Reading a nanobody interface on a tetratricopeptide repeat protein

The surface this nanobody covers is a largely helical face of a tetratricopeptide repeat protein from Acidobacteriota, possibly one domain of a longer chain. It is rich in glutamates, with nonpolar and basic side chains among them. Structures and binding effects here are all computed predictions, with no experimental measurements behind them.

Target sequence: MLTQFLEQNPNDAFARYGLAMEYSNLGQTETALQQFSRLLELHPDYTNGYFMAAQTLAKAERNEEARAMLQKGLESARRTGNRHAQSEMQAMLDELS

Starting nanobody: QVQLQESGGGLVQAGGSLRLSCAVSGSDFEILSEGWYRQAPGKQREFVASILSPYFKLYRDSVKGRFTISRDNAKNTVYLQMNSLKPEDTAVYYCNATDLDEEDDDDKSRYWGQGTQVTVSS

This is the structural model for those sequences.
């Protein structure tokens, strides 16, 4: 269970990302966002976390918050030199406007 | 039941500052996140800022660097410090909160205050 693993390994990025995705897929938007925000606080360069949090927000029709999340994700993509992620997030940002 | 009460609005000259407060009260609640929205006459309510965790905050692009959201857990109060105010910031400002125990994260699980007017002249 990811929750039990995280109790003993609270800083594990992959497990916390997985937990956030589980909540997102269940439609538990705010709980998913709590896990994404914890992930990104601990791992600010976990670029895919911003992208998936933004998709979670957009699915919940919270588009302006999704835009704000994508701006943080673009900052992460620039810091890590990830041009593919930068292009993907910019495309989503343009689509949400 | 969660109850939100905004305060701290008023009239201020452009370039000035205000601090909005949102007192959160009620019984048997655990708040997941809080935020601020605003609505100018004839416009849709728009996102301003949210606080998702103690060190993870989101801002509308037009207020980033000028506004700061913060939370005082001891007072159950969320603040919006607004600096370098512009006439386009004029609106009714609403705080919101989402309760932990809402499994269906829809509009019914988000609580809203009655709003506080901010007017920026000049």
């Amino acid at each position: 269970m990811l929750t039990q693993f995280l109790e003993q390994n609270p800083n594990d990025a992959f497990a916390r990302y997985g937990l956030a995705m589980e909540y997102s897929n269940l439609g538990q938007t705010e709980t998913a966002l709590q896990q994404f925000s914890r992930l990104l606080e601990l791992h600010p360069d976990y670029t895919n976390g911003y992208f998936m949090a933004a998709q979670t927000l957009a699915k919940a029709e919270r588009n302006e918050e999704a835009r704000a999340m994508l701006q943080k994700g673009l900052e992460s993509a620039r810091r890590t030199g990830n041009r593919h992620a930068q292009s993907e997030m910019q495309a989503m940002l343009d689509e949400l406007s | 039941q969660v109850q939100l009460q905004e305060s701290g609005g008023g009239l201020v000259q452009a370039g000035g500052s205000l601090r909005l407060s949102c007192a959160v009260s009620g019984s048997d609640f655990e708040i997941l996140s809080e935020g601020w929205y605003r609505q100018a006459p004839g416009k849709q309510r728009e996102f301003v800022a949210s606080i998702l965790s103690p060190y993870f905050k989101l801002y509308r692009d037009s207020v980033k660097g000028r506004f700061t959201i913060s939370r005082d857990n001891a007072k159950n109060t969320v603040y919006l410090q607004m600096n370098s105010l512009k006439p386009e910031d004029t609106a009714v400002y609403y705080c919101n909160a989402t309760d932990l125990d809402e499994e269906d994260d829809d509009d019914k699980s988000r609580y809203w205050g009655q709003g506080t007017q901010v007017t920026v002249s000049s």

Residues are numbered sequentially along each chain, without an antibody numbering scheme. At the start, the binder's CDR1 meets target Glu30 and Gln34, and CDR3 also reaches Glu30. CDR2 lies across target Ser37, Leu40, Glu41, Tyr50, Ala68, Met69 and Lys72, while the framework engages target Glu64, Glu65 and Glu75. Each step makes one or more substitutions in the binder and is compared with the best design so far.

1. Q: What happens with Y55Q/F56W/D105Y, in CDR2 and CDR3? A: The variant ranks far lower and is dropped. Binder Tyr55 originally rests against target Glu41, Phe56 lies among target Ser37, Leu40, Tyr50, Met69 and Lys72, and Asp105 only grazes the target. The variant cannot be placed reliably, so its contacts are unknown. Tryptophan may be too bulky for the site, but the three substitutions cannot be judged separately.

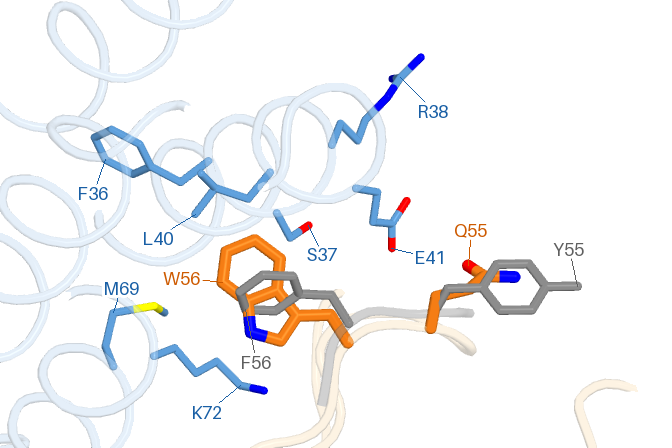
F56W and Y55Q near target Ser37, Leu40, Glu41, Met69 and Lys72, with old side chains gray, new ones orange and target residues blue. Here and below, any dashes link polar atoms that lie close in one sampled model; the description keeps to bonds found in a majority of the models.

2. Q: How does S50P/E103D/R110P, also in CDR2 and CDR3, fare? A: The predicted effect is strongly negative, and the starting design stays. Binder Ser50 and Glu103 have only marginal contacts beforehand, and Arg110 sits near the like charge of target Arg62. Any relief of that repulsion is hidden, since no dependable binding arrangement emerges. Proline restricts the backbone and lacks an amide hydrogen, so the two prolines may distort the binder.

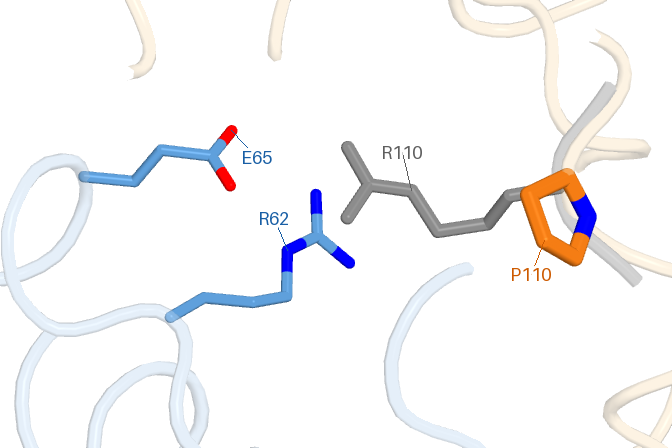
R110P overlaid on the earlier pose, with target Arg62 and Glu65.

3. Q: What does T98R do in CDR3? A: The modelled interface improves, making this the best design so far. Binder Thr98 simply lies against target Glu30. Arginine keeps that contact, adds a salt bridge to it and reaches target Arg62. The charge pairing and added contact appear to outweigh the cost of bringing two arginines together.

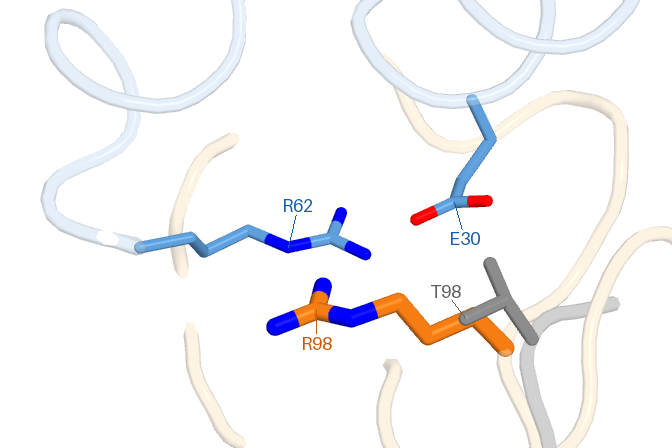
T98R with target Glu30 and Arg62.

4. Q: How does S33N/Y59V/R98Q, touching each CDR, compare? A: It is computed to be highly unfavorable and is discarded. Binder Gln98 still touches target Glu30 but loses the salt bridge and the contact with target Arg62. Binder Asn33 hydrogen-bonds to Glu30 as serine does, and position 59 remains at the fringe. The binder's Lys57 regains a backbone hydrogen bond to target Lys72, present at the start. Losing the arginine probably contributes, though it may not explain so large a fall.

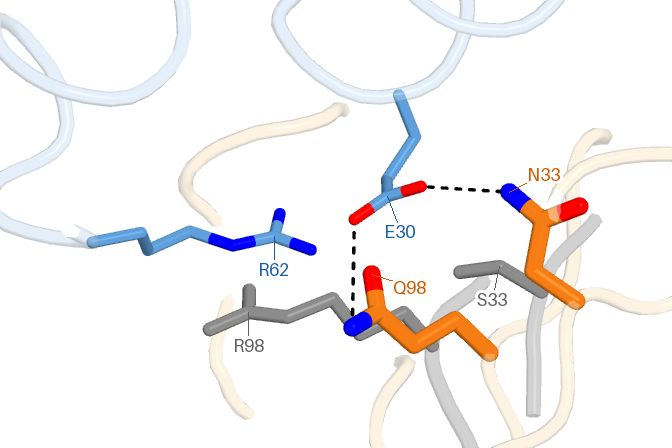
R98Q and S33N with target Glu30 and Arg62.

5. Q: What follows from F56V/Y59G in CDR2? A: The modelled interface deteriorates, so the T98R design stands. Of the target residues around binder Phe56, valine reaches only Ser37, giving up Leu40, Tyr50, Met69 and Lys72. Binder position 59 skims target Ala68 either way, and the backbone bond from binder Lys57 to Lys72 again appears. Valine seems too short to cover this patch, although the glycine could also loosen the backbone.

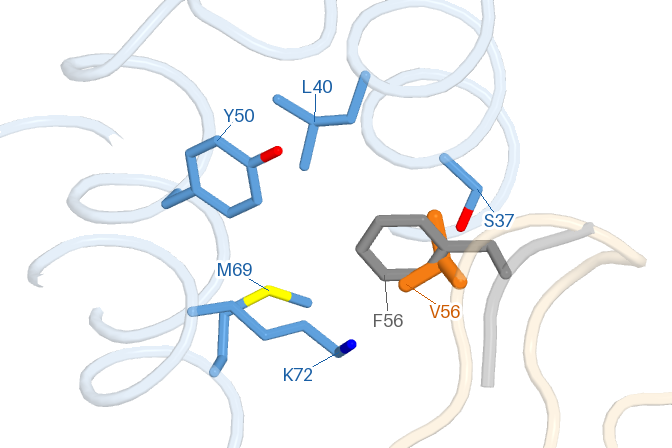
F56V with target Ser37, Leu40, Tyr50, Met69 and Lys72.

6. Q: What is the result of F56L/K57T in CDR2? A: The predicted effect is positive, and both substitutions join T98R in the best design so far. Binder Leu56 gives up target Leu40 and Tyr50 but, unlike valine, keeps Met69 and Lys72 as well as Ser37. Binder Thr57 makes the backbone hydrogen bond to Lys72, which Lys57 only brushes in the preceding best. Leucine may offer sufficient reach while threonine removes a positive charge near Lys72, but neither is tested alone.

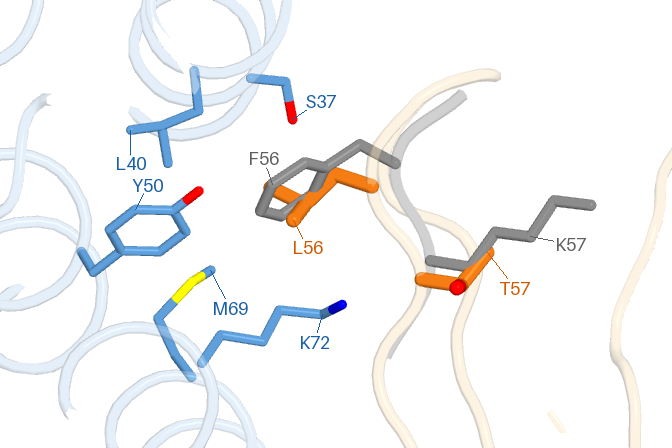
F56L and K57T with target Ser37, Leu40, Tyr50, Met69 and Lys72.

7. Q: Where does Y59V/R98T, in CDR2 and CDR3, rank? A: It ranks lower and is set aside. Back at binder position 98, threonine touches target Glu30 without a salt bridge and no longer reaches target Arg62. Elsewhere in the binder, Ser50 loses a hydrogen bond to target Glu65, and Arg110 comes near the like-charged Arg62. Val59 stays peripheral. The result mirrors step 3, suggesting that the arginine is the main loss.

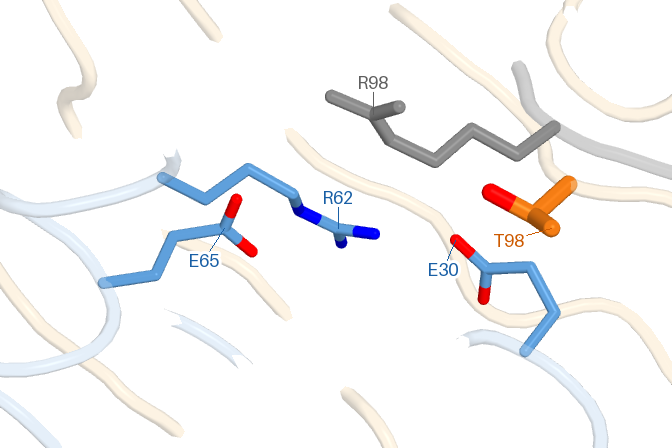
R98T with target Glu30, Arg62 and Glu65.

8. Q: What does the model make of L58Y/Y59T in CDR2? A: The pair is computed to be very unfavorable and is not kept. Binder Leu58 nestles against target Glu65, Ala68, Met69 and Lys72, whereas Tyr59 hardly meets Ala68. The variant has no trustworthy placement. A large, rigid ring may not fit where leucine does, though a contribution from Thr59 cannot be excluded.

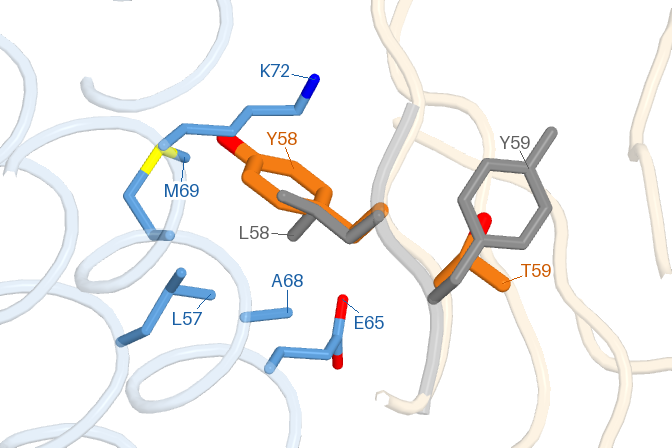
L58Y and Y59T overlaid on the earlier pose, with target Glu65, Ala68, Met69 and Lys72.

9. Q: How does L32I/L56G, in CDR1 and CDR2, turn out? A: It ranks much lower, leaving the step 6 design in place. Beforehand, binder Leu32 leans on target Glu30 and Gln34, and Leu56 covers target Ser37, Met69 and Lys72. The new complex is too uncertain to read. Glycine has no side chain to cover that patch, a plausible cause, but isoleucine's different branching could matter too.

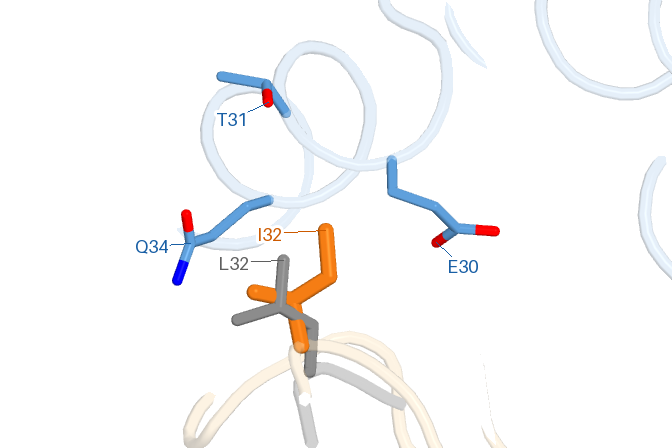
L32I with target Glu30, Thr31 and Gln34.

10. Q: What happens with L58E alone, in CDR2? A: The predicted effect is sharply negative, and leucine stays. No reliable pose remains, and here a single substitution is responsible. Binder Leu58 lies against target Ala68 and Met69, between Glu65 and Lys72. Glutamate would probably have to shed water on this partly nonpolar surface and face the like charge of Glu65, costs that nearby Lys72 apparently cannot offset.

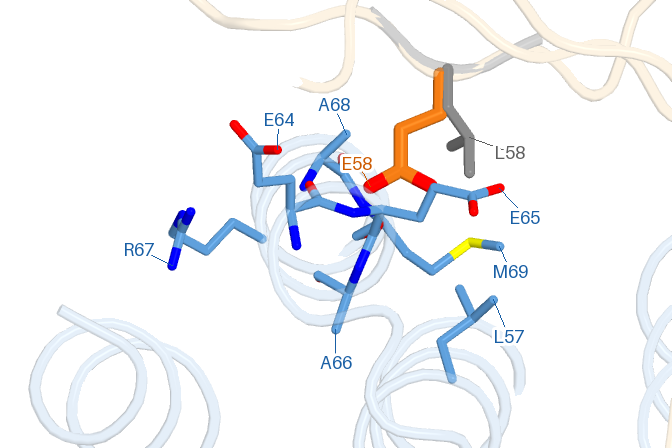
L58E overlaid on the earlier pose, with target Glu64, Glu65, Ala68 and Met69.

11. Q: How does Y55R/L58D/D106E, in CDR2 and CDR3, compare? A: It ranks far below the best design so far and is dropped. Binder Arg55 could in principle pair with target Glu41, where tyrosine rests, but the model finds no credible arrangement in which to check. Binder Asp106 has no stable contact to lose. Exchanging Leu58 for an acid beside target Glu65 and Met69 echoes step 10 and is the likeliest cause.

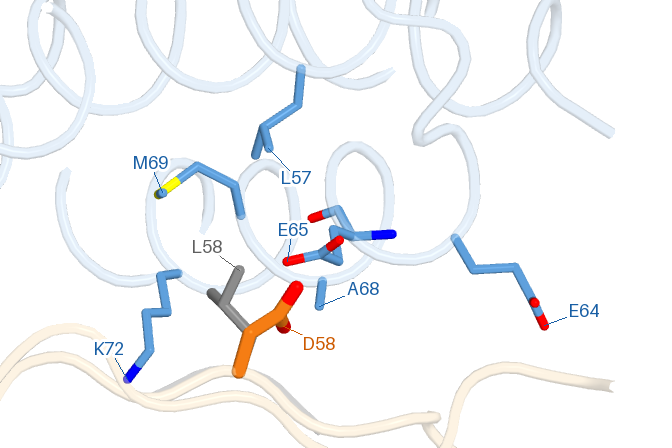
L58D overlaid on the earlier pose, with target Glu65, Ala68, Met69 and Lys72.

12. Q: What does L32N/S33T/E103R do in CDR1 and CDR3? A: The modelled interface improves greatly, and all three are carried forward. Where binder Leu32 only leans on target Glu30 and Gln34, asparagine hydrogen-bonds to both the side chain and backbone of Glu30. Binder Thr33 preserves serine's bond to Glu30, and Arg103 touches target Gln28, where glutamate had no lasting contact. Binder Leu52 and Leu100 gain contacts with target Leu33 and Gln34, respectively, while Arg98 loses its salt bridge. The richer hydrogen bonding around Glu30 is a plausible source of the gain, though no substitution is isolated.

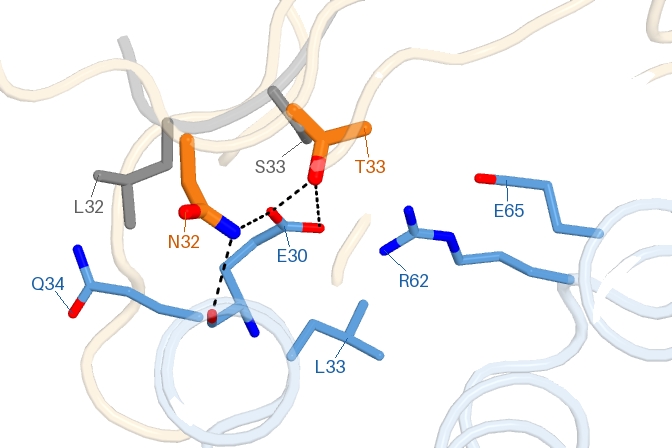
L32N and S33T with target Glu30, Leu33 and Gln34.

13. Q: What comes of N32R/S50T/R98K, one in each CDR? A: It is computed to be strongly unfavorable and is discarded. Binder Arg32 loses asparagine's hold on target Glu30, Thr50 loses serine's hydrogen bond to target Glu65, and Lys98 touches Glu30 but not target Arg62. The binder shifts, breaking framework bonds to target Glu64 and Glu75. New bonds from binder Arg110 to Glu30 and from the Leu52 backbone to target Ser37 do not compensate. A precise hydrogen-bonding fit seems to matter more here than added positive charge.

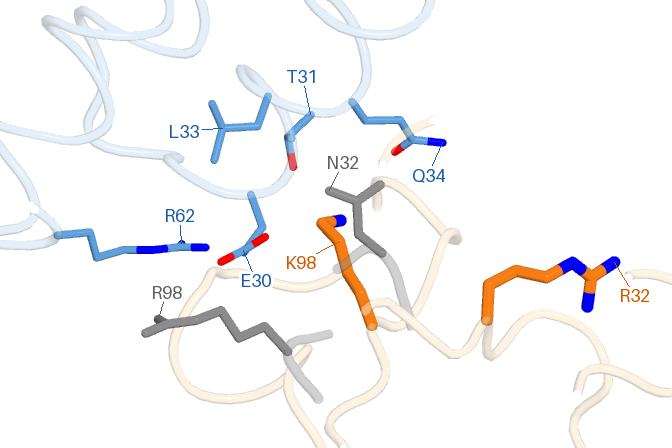
R98K and N32R with target Glu30, Gln34 and Arg62.

14. Q: How does Y55H/L100S, in CDR2 and CDR3, fare? A: The modelled interface deteriorates, and the step 12 design stays. Binder His55 scarcely reaches target Glu41, on which tyrosine rests. Binder Ser100 gives up leucine's contacts with target Glu30 and Gln34 and merely grazes Thr31. Binder Asn32 also sits less closely against Glu30, although Ser53 gains a hydrogen bond to Glu41. Both smaller side chains cover less surface, so either may contribute.

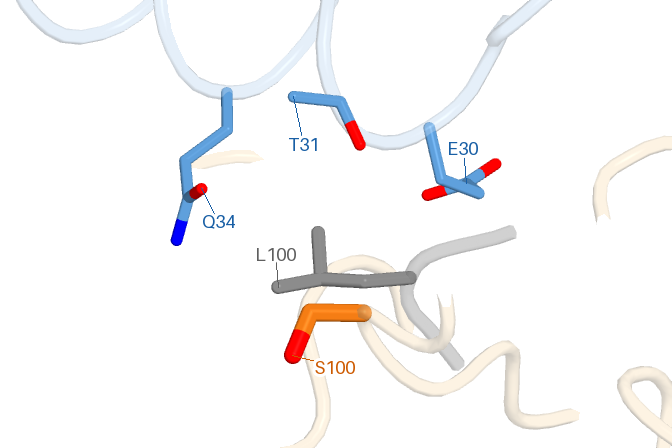
L100S with target Glu30, Thr31 and Gln34.

15. Q: What is the effect of T33I/Y59L in CDR1 and CDR2? A: The predicted effect is heavily negative, so neither is kept. Binder Ile33 lacks the hydroxyl with which threonine bonds to target Glu30. The pose shifts, binder Asn32 loses its hold on Glu30 too, and the binder's own Glu34 approaches that like charge. Arg98 recovers its salt bridge without rescuing the design. With Leu59 still peripheral, the missing hydroxyl is the likelier explanation.

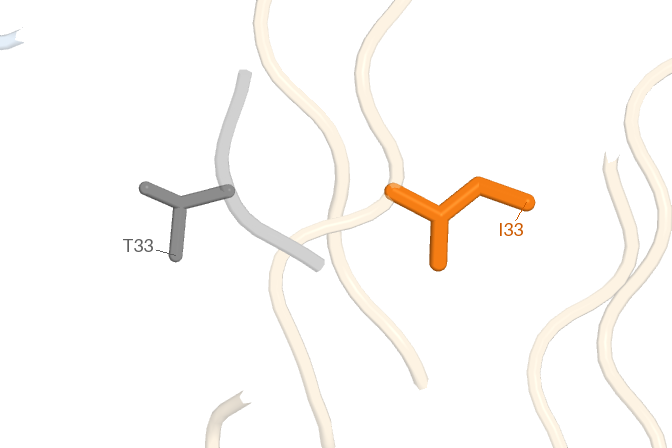
T33I, with the old binder overlaid on the new pose and no target residue near enough to draw.

16. Q: Where does D101E/R103S in CDR3 rank? A: It ranks about level, and the best design so far is unchanged. Binder position 101 has no persistent contact with either acid, and Ser103 gives up arginine's contact with target Gln28. That contact therefore looks dispensable, which suggests that the gain in step 12 comes mainly from CDR1.

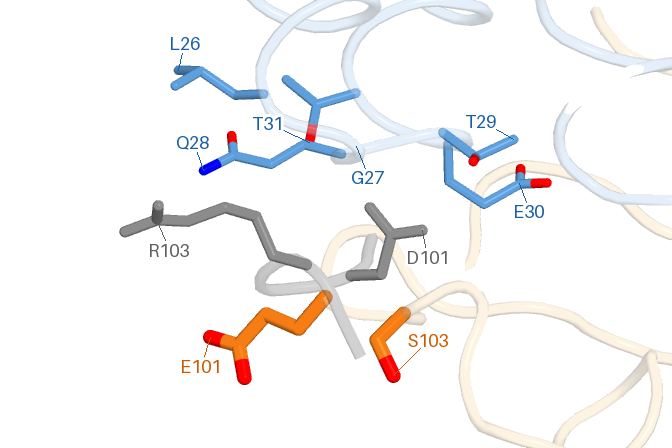
R103S and D101E with target residues Leu26 through Thr31, including Gln28.

17. Q: What happens with L100N alone, in CDR3? A: It is computed to be unfavorable, and leucine is retained. Binder Asn100 hydrogen-bonds to target Thr31 and Gln34, replacing leucine's close fit against Glu30 and Gln34. Such bonds must compete with water, and here they seem worth less than the nonpolar cover they replace. The exchange that accompanies a gain at binder position 32 does not transfer to this site.

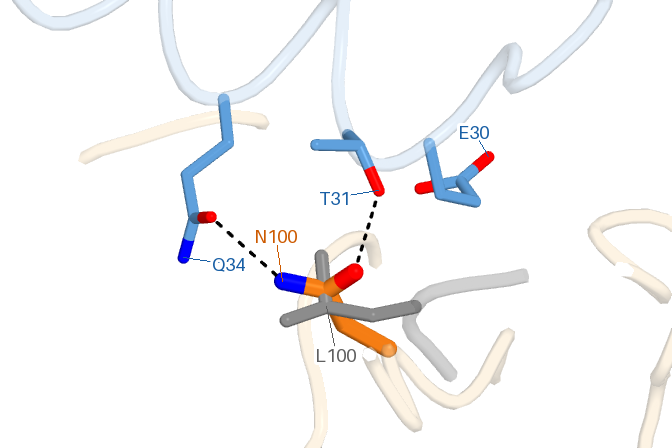
L100N with target Glu30, Thr31 and Gln34.

18. Q: How does Y55D/T57S/Y59H in CDR2 compare? A: The variant ranks lower and is dropped. Binder Asp55 puts a negative charge beside target Glu41 in place of tyrosine's ring, and binder Leu56 loses touch with target Met69. Binder Ser57 keeps the backbone bond to target Lys72, and His59 stays marginal. Repulsion and reduced contact at position 55 are the probable causes.

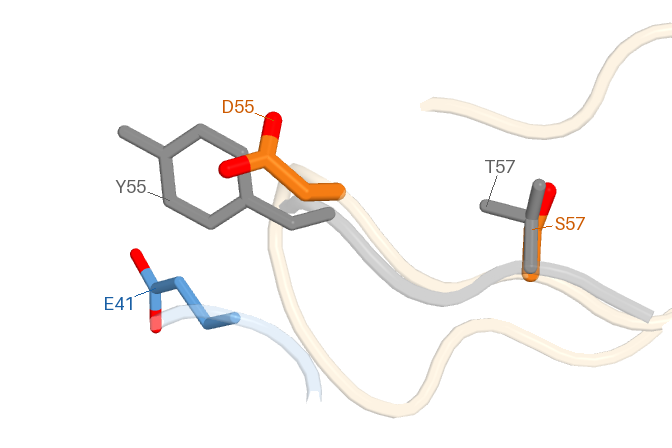
Y55D and T57S with target Glu41.

The best design overall is the one from step 12, carrying L32N/S33T/F56L/K57T/T98R/E103R. It ranks far higher than the start, and its interface is predicted with confidence.

Final nanobody: QVQLQESGGGLVQAGGSLRLSCAVSGSDFEINTEGWYRQAPGKQREFVASILSPYLTLYRDSVKGRFTISRDNAKNTVYLQMNSLKPEDTAVYYCNARDLDERDDDDKSRYWGQGTQVTVSS

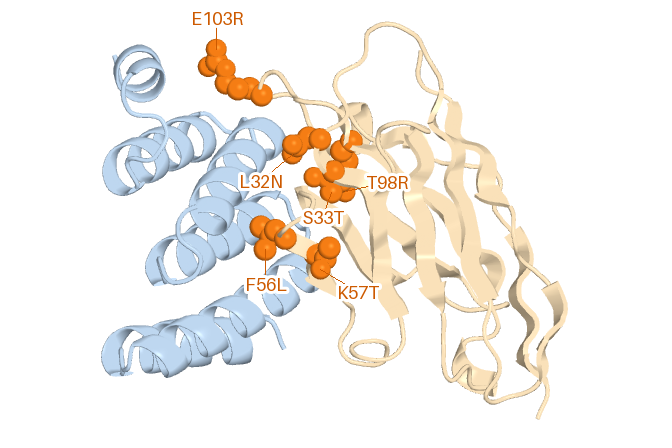
The whole final complex, with the target pale blue, the binder pale orange and side chains that differ from the start as orange spheres.

The predictions favor a binder that surrounds target Glu30 with compact hydrogen-bonding side chains, asparagine at binder position 32 and a hydroxyl at 33. Beside them they favor arginine at 98, though its salt bridge is absent in the final model, and nonpolar leucine at 100. In CDR2 they favor leucines at 56 and 58 against target Met69 and Lys72, a backbone bond from Thr57 to Lys72, tyrosine at 55 against target Glu41, and Ser50 bonded to target Glu65. The binder's framework completes the interface, with Tyr37 bonding to target Glu65, Phe47 and Arg60 engaging target Glu64, and Lys64 pairing with target Glu75. Binder positions 101 and 103 appear tolerant.

The clearest things to avoid, each tested alone, are glutamate at binder position 58 and asparagine at 100. With less certainty, because they come in combinations, the predictions also disfavor an acid at 55, very small or very bulky residues at 56, tyrosine or aspartate at 58, arginine at 32, a nonpolar residue at 33, and prolines at 50 and 110.